Variants of a minibinder against the SpoIIAA-like protein from Leeuwenhoekiella

Target: MKIEKRLDLGIGVIEFTKNIAMGYVNPSVNFDDKERKAFLEACLKHFDGKPFGYISVRKHSYSINPLIYTQLNTVESLKAFAIVPFSKLSKDIAKIEGKFYHNPFGIFDDLEEAVKWMEEKIEEAS

Starting binder: NAEEKEFKDTIIFLNNFIKFGEERGVTVEIAEDLIDIAKYLKEEIKKSPLGLDELVVIVDKILVAINKEKEKAKIAEAAQ

The two are predicted to dock like this:
């Protein structure tokens, strides 16, 4: 897997491959509508209408408003969403988050597994 | 401290869901999942050597609020 670009948005970092964005949110960020807009705008600019997937790589705790998923459901070029949690709490929270996302959603203990799954979902959608 | 930050961020997550539930409602299943998380969080706070007992009081208040949302959901689901 080759990283083509890395963006530091202040609230976190996104690393881009050909068709995957891997987001790393900074510790203790409250991830709400403004944060969602910033990350989504960066992804849409990078992929420029091409199909992509997003992986939330959770190395640190931060809070999230589950309402952000209702707005992600309508982004046509976003084909799948995955979470790599860091703890039991983080994993249990991710399971609830997934109930708000209506396209392919996965939770993985390992980033390599998440990437493999994501490649499959993007391929299926194209 | 990373552990204390995770406890506080989990509390914020649970409060975001209570606010969501008050405005839009939640299912019984989601409310039960939130209760399970809140109970696990409470036990982890109690076991922590950091002495964060004030967070237990906050989680107890959160459990009361989530149980109210669960009861609302039960009534709404029984009416369907």
């Amino acid at each position: 897997m080759k990283i083509e670009k890395r963006l530091d948005l202040g609230i976190g970092v996104i690393e881009f491959t050909k068709n995957i964005a891997m987001g790393y949110v900074n510790p203790s960020v409250n991830f709400d509508d403004k944060e969602r807009k910033a990350f989504l705008e960066a992804c849409l600019k990078h992929f420029d209408g091409k199909p992509f997937g997003y992986i939330s790589v959770r190395k640190h705790s931060y809070s999230i408003n589950p309402l952000i998923y209702t707005q992600l459901n309508t982004v046509e070029s976003l084909k799948a969403f995955a979470i790599v949690p860091f703890s039991k709490l983080s994993k249990d929270i991710a399971k609830i988050e997934g109930k708000f996302y209506h396209n392919p959603f996965g939770i993985f203990d390992d980033l390599e597994e998440a990437v493999k799954w994501m490649e499959e979902k993007i391929e299926e959608a194209s | 401290n990373a552990e204390e930050k995770e406890f506080k961020d989990t509390i914020i997550f649970l409060n975001n869901f209570i606010k969501f539930g008050e405005e839009r409602g939640v299912t019984v299943e989601i409310a039960e999942d939130l209760i399970d998380i809140a109970k696990y969080l409470k036990e982890e706070i109690k076991k922590s050597p950091l002495g964060l007992d004030e967070l237990v009081v906050i989680v107890d208040k959160i459990l009361v609020a989530i149980n109210k949302e669960k009861e609302k959901a039960k009534i709404a689901e029984a009416a369907q």

All structures and binding outcomes here are computed predictions, not laboratory measurements.

1. The binder's E29, in helix 2, forms a salt bridge with target K99. Would E29->D hurt the binder's predicted grip? No, binding is expected to hold steady. The shorter acid still reaches K99, which probably explains the tie. The starting design remains the running best.

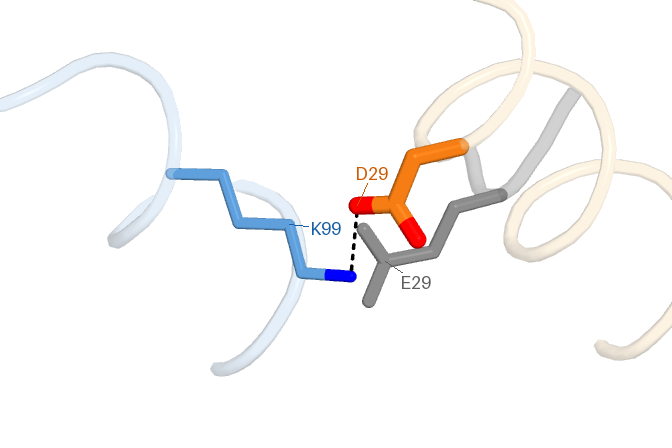
E29->D beside target K99, with the old side chain gray, the new one orange and the target blue. Only one of the repeated predictions is pictured each time, with dashes for its possible hydrogen bonds; a bond that most other predictions lack is treated as absent in the text.

2. The binder's I37, in helix 2, lies against target D92, I93 and I96. Is the I37->L variant at least as good as the running best? Yes, it is predicted to surpass it. L37 keeps I93 and I96 but leaves D92. Binder F7, F13 and F20 gain target L89, E97 and P66 respectively, while binder R24 slips off L67. Leucine's shape may seat the helices better, and it is carried forward.

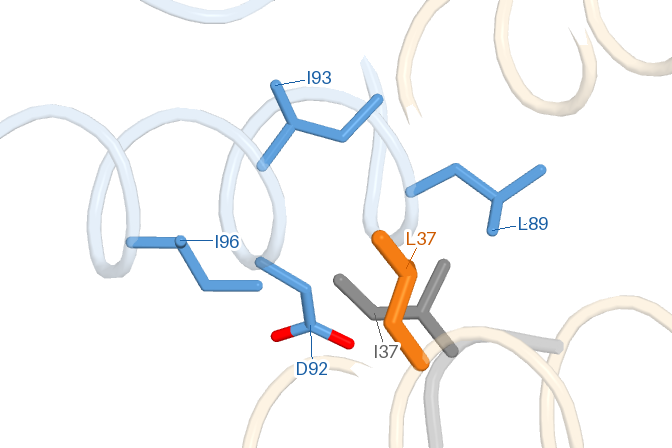
I37->L among target L89, D92, I93 and I96.

3. In helix 1, binder F20 covers target P66, L67 and F100. Does F20->W improve predicted binding over the running best? No, modelled binding declines sharply. The binder can no longer be placed reliably, so its new contacts are unknown. The larger ring may not fit this nonpolar patch.

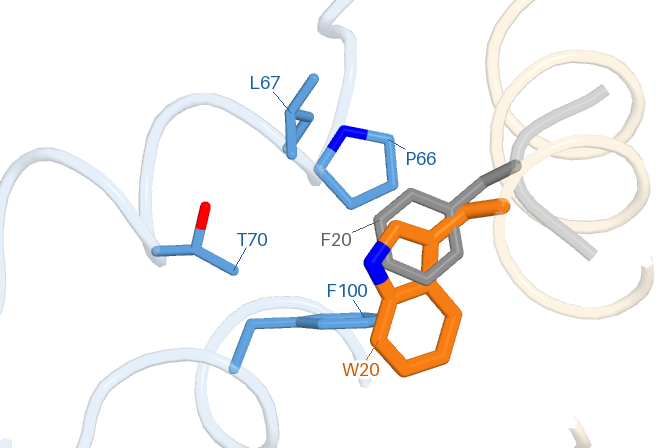
F20->W near target P66, L67, T70 and F100.

4. Binder F20 touches target P66, L67 and F100, D33 touches I96 and pairs with K99, and L37 meets I93 and I96. Do F20->Y, D33->V and L37->Y together help or harm? They harm predicted binding greatly. Y20 trades P66 for T70, and V33 loses the salt bridge. Y37 adds L89 and D92, hydrogen bonding to the L89 backbone, while binder F17 loses P66 and I96. Lost charge pairing and crowding are both plausible causes.

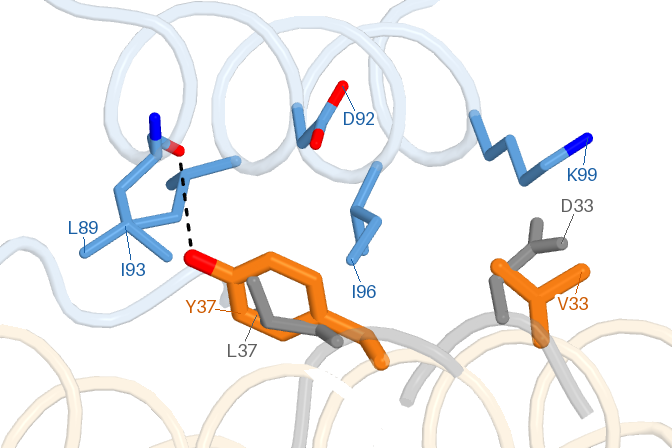
L37->Y and D33->V with target L89, D92, I93, I96 and K99.

5. Binder D33 rests on target I96 and pairs with K99. Would D33->W alone hurt the predicted grip? Yes, it is expected to weaken binding. W33 touches target K95, I96 and K99, but a neutral ring beside these lysines apparently cannot make up for the salt bridge.

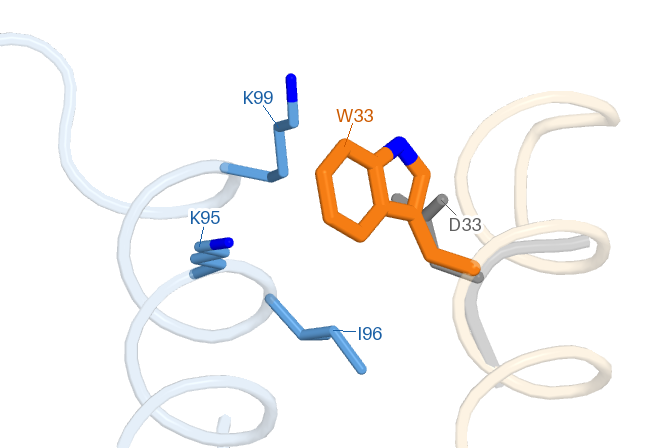
D33->W beside target K95, I96 and K99.

6. Binder D9, in helix 1, hydrogen bonds to target S61 and touches Y62. Does D9->N measure up to the running best? Yes, it is predicted to match it, though D9 stays. N9 keeps those contacts and adds a bond to the S61 backbone, while binder F20 loses P66. The negative charge seems dispensable here.

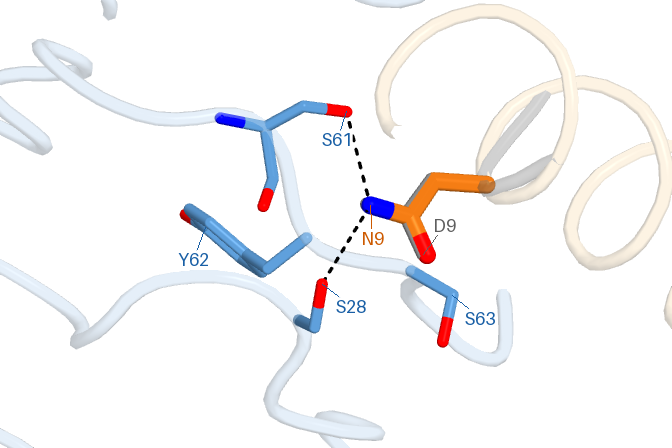
D9->N beside target S28, S61, Y62 and S63.

7. Binder I12 touches target S63, N16 touches N65 and bonds to the I64 backbone, and L37 meets I93 and I96. Do I12->Y, N16->W and L37->W improve on the running best? No, predicted binding drops steeply. Y12 keeps S63, W16 spreads over target D32, N65 and P66 without the backbone bond, and W37 adds L89 and D92. Binder T10, F13 and F20 lose I93, I96 and P66 respectively, suggesting that the combined bulk displaces neighbors.

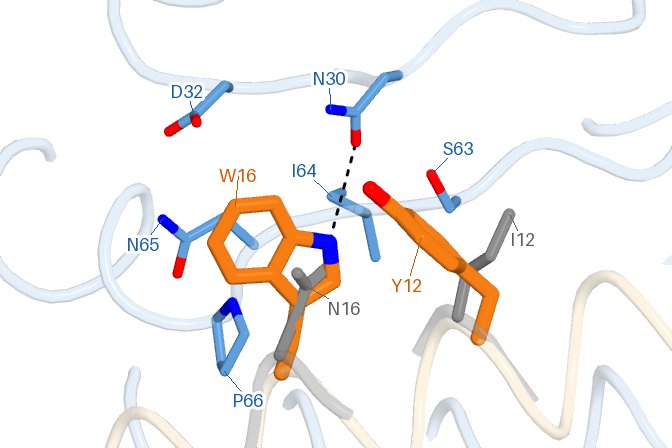
N16->W and I12->Y with target N30, D32 and S63 through P66.

8. Binder D9 offers a hydrogen bond to S61 in a target loop. Put plainly, does D9->L help or harm? It harms predicted binding. L9 touches target S28, S61 and Y62 but cannot make that bond, while binder E6 loses S61 and N16 loses N65. Since asparagine is tolerated, the missing polar group is the likely cause.

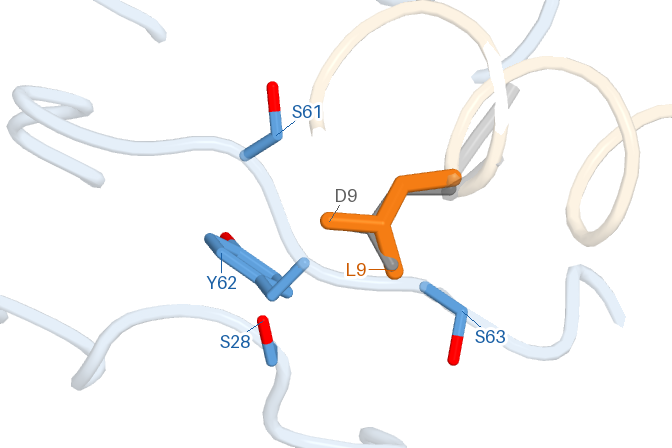
D9->L beside target S28, S61, Y62 and S63.

9. Binder D9 bonds to target S61, R24 only grazes L67, and Y40 lies on K88 and L89. Would D9->F, R24->F and Y40->N hurt? Yes, they are expected to weaken binding. F9 covers target S28 and S61 through S63, F24 reaches L67, and N40 exchanges the tyrosine's contacts for a hydrogen bond to D92. The S61 bond disappears as it does with leucine, which may contribute.

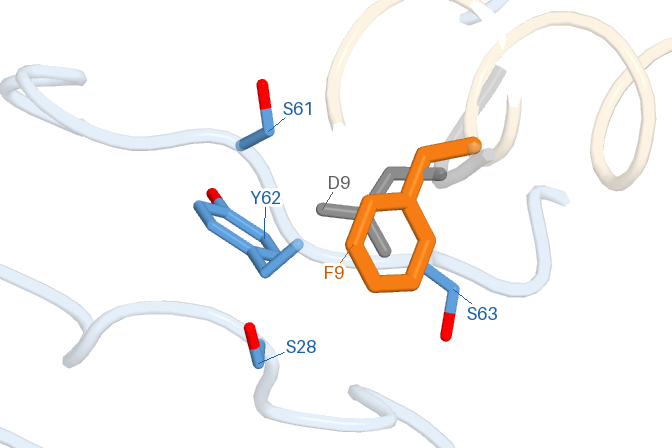
D9->F beside target S28, S61, Y62 and S63.

10. Binder E6, in helix 1, bonds to target S87 and touches S61, F86 and L89, while N16 bonds to the I64 backbone and E29 pairs with K99. Does a variant with E6->Y, N16->Q and E29->Y clear the bar set by the running best? No, it is predicted to fall far short. Y6 keeps its partners and adds a bond to the target's S90 backbone, but Q16 loses the backbone bond and Y29 the salt bridge. Those losses may outweigh the gain.

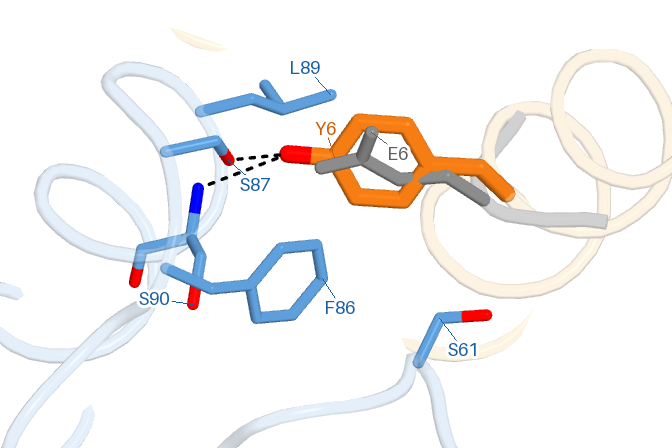
E6->Y among target S61, F86, S87, L89 and S90.

11. Binder F13, in helix 1, sits against target I93, I96 and E97. Does F13->K improve predicted binding? No, it is computed to be on a par, and F13 stays. K13 runs along target S63, I64 and I93 and forms a salt bridge with E97. That pairing may offset both the lost ring and the nearby positive charge of target R58.

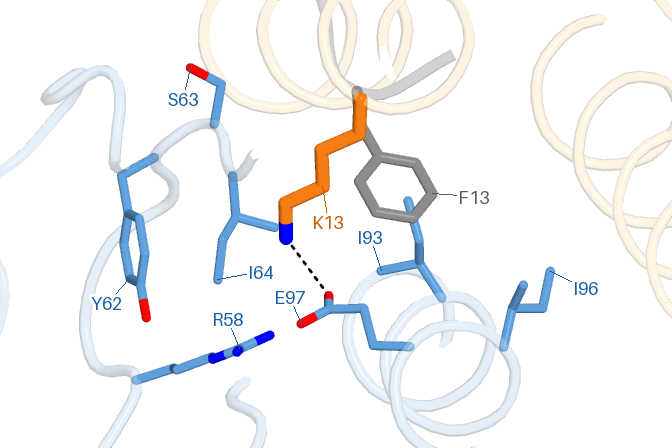
F13->K among target R58, S63, I64, I93, I96 and E97.

12. Binder F17, in helix 1, touches target P66, I96 and F100, G21 has no lasting target contact, and L34, in helix 2, touches I96. Do F17->S, G21->S and L34->Y help or harm? They help predicted binding, and all three join the running best. S17 only brushes P66, S21 makes no steady contact, and Y34 keeps I96. Binder D9 gains S63 and a bond to the Y62 backbone, F13 trades E97 for P66, and F20 leaves P66. Helix 1 may settle better against the target loop, but no single substitution can take the credit.

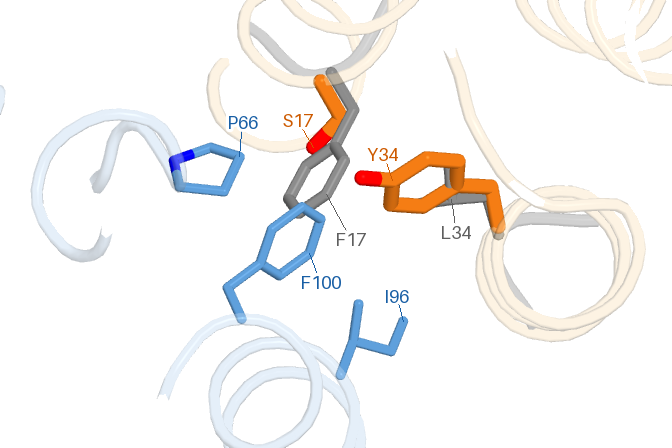
F17->S and L34->Y near target P66, I96 and F100.

13. Binder D9 now bonds to target S61 and Y62, F13 touches I64, P66, I93 and I96, and S17 skims P66. Would D9->H, F13->N and S17->K hurt? Yes, predicted binding weakens greatly. H9 keeps the S61 bond but loses the one to Y62, and K17 reaches I96. N13 touches S63 and bonds to the I64 backbone, giving up nonpolar packing that may account for part of the loss.

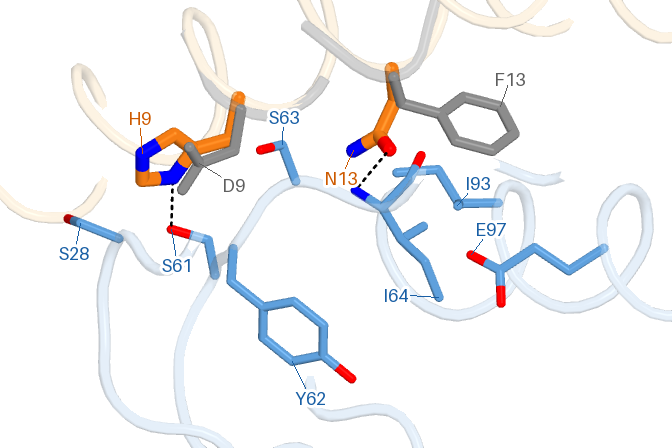
D9->H and F13->N with target S28, S61 through I64, I93 and E97.

14. Binder E6 bonds to target S87, I12 touches S63, and F13 spans I64, P66, I93 and I96. Does a variant with E6->D, I12->W and F13->Y at least equal the running best? No, its predicted binding falls far short. D6 bonds to S61 and S87, W12 adds target N30 and I64, and Y13 trades I96 for E97. Binder N16 loses its backbone bond, perhaps displaced by its larger neighbors.

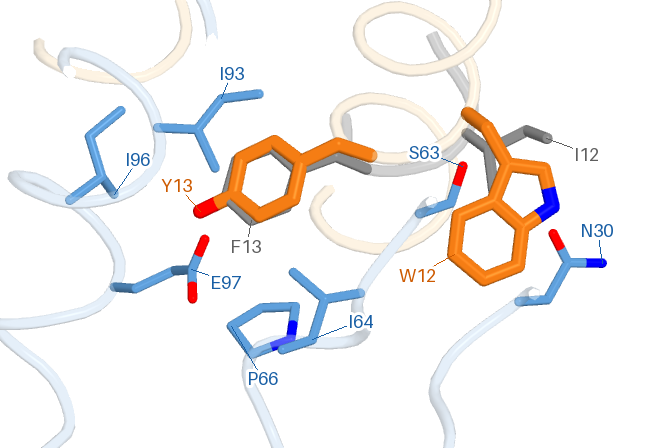
F13->Y and I12->W with target N30, S63, I64, P66, I93, I96 and E97.

15. Binder I30, in helix 2, rests against target K99 and F100. Does I30->F improve on the running best? No, modelled binding declines sharply. F30 keeps both partners, while binder F20 loses T70. The contacts hardly explain so large a drop, though the ring may be too bulky.

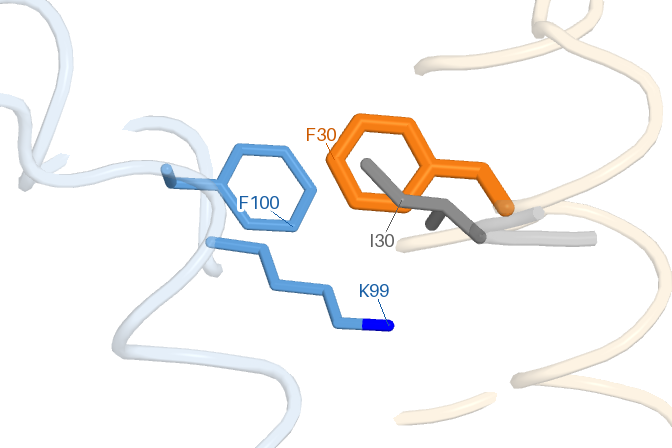
I30->F beside target K99 and F100.

16. Binder E6 bonds to target S87, F20 covers L67, T70 and F100, and L37 meets I93 and I96. Do E6->I, F20->Y and L37->Y help or harm? They harm predicted binding severely. I6 loses the hydrogen bond, Y20 retains only L67, and Y37 keeps both isoleucines. The binder shifts, breaking its N16 bond to I64 and its E29 bridge to K99, which suggests a poorer overall fit.

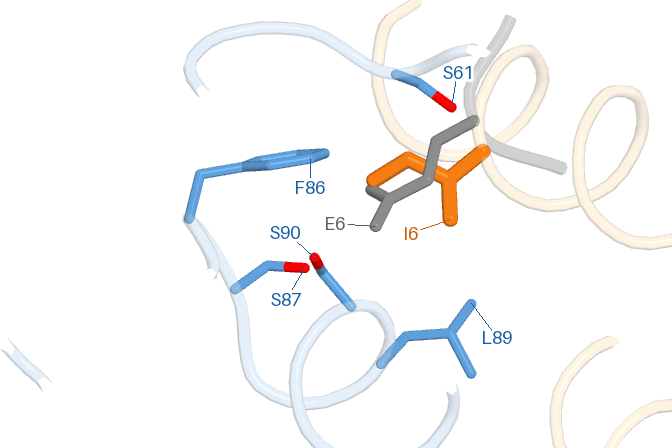
E6->I among target S61, F86, S87, L89 and S90.

17. Binder E6 bonds to target S87, F7 touches L89, and F20 covers L67, T70 and F100. Would E6->Q, F7->V and F20->Y hurt the predicted grip? Yes, binding is expected to weaken. Q6 and Y20 keep the old contacts, but V7 no longer holds L89. Binder T10 and V26 gain L89 and F100 respectively, apparently too little to offset this change, the lost bond from D9 to Y62 and the parting of F13 from P66.

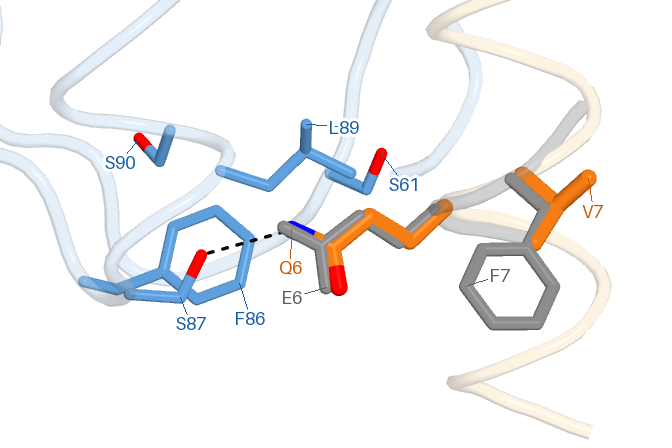
E6->Q and F7->V with target S61, F86, S87, L89 and S90.

The best design overall carries I37->L, F17->S, G21->S and L34->Y. It is predicted to bind far better than the start, with a confidently modelled interface.

Final binder: NAEEKEFKDTIIFLNNSIKFSEERGVTVEIAEDYIDLAKYLKEEIKKSPLGLDELVVIVDKILVAINKEKEKAKIAEAAQ

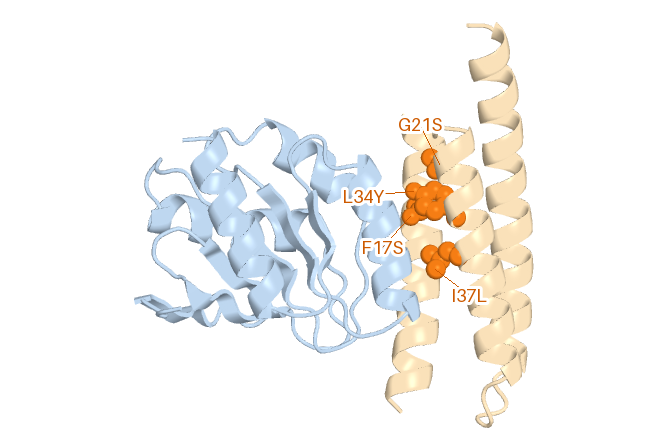
The final complex, with the target pale blue, the binder pale orange and side chains that differ from the start as orange spheres.

The predictions favor a binder with closely fitted nonpolar side chains: leucine at 37 against target I93 and I96, phenylalanine at 20 against L67, T70 and F100, and isoleucine at 30 against K99 and F100. Binder F13 spans the target's loop and helix, although lysine ties with it in an earlier background. Binder F7 and Y40 cover target L89, and the binder's S17, S21 and Y34 are favored as a set.

Around this core, the predictions favor a small hydrogen-bonding residue, aspartate or asparagine, at binder position 9 for target S61, and acids at 29 and 33 for K99. Binder E6 bonding to S87 and N16 bonding to the I64 backbone also look worth keeping, though that evidence comes only from combined substitutions. The predictions argue against tryptophan at 20 or 33, phenylalanine at 30 and nonpolar residues at 9, and less certainly against aromatic rings at 37.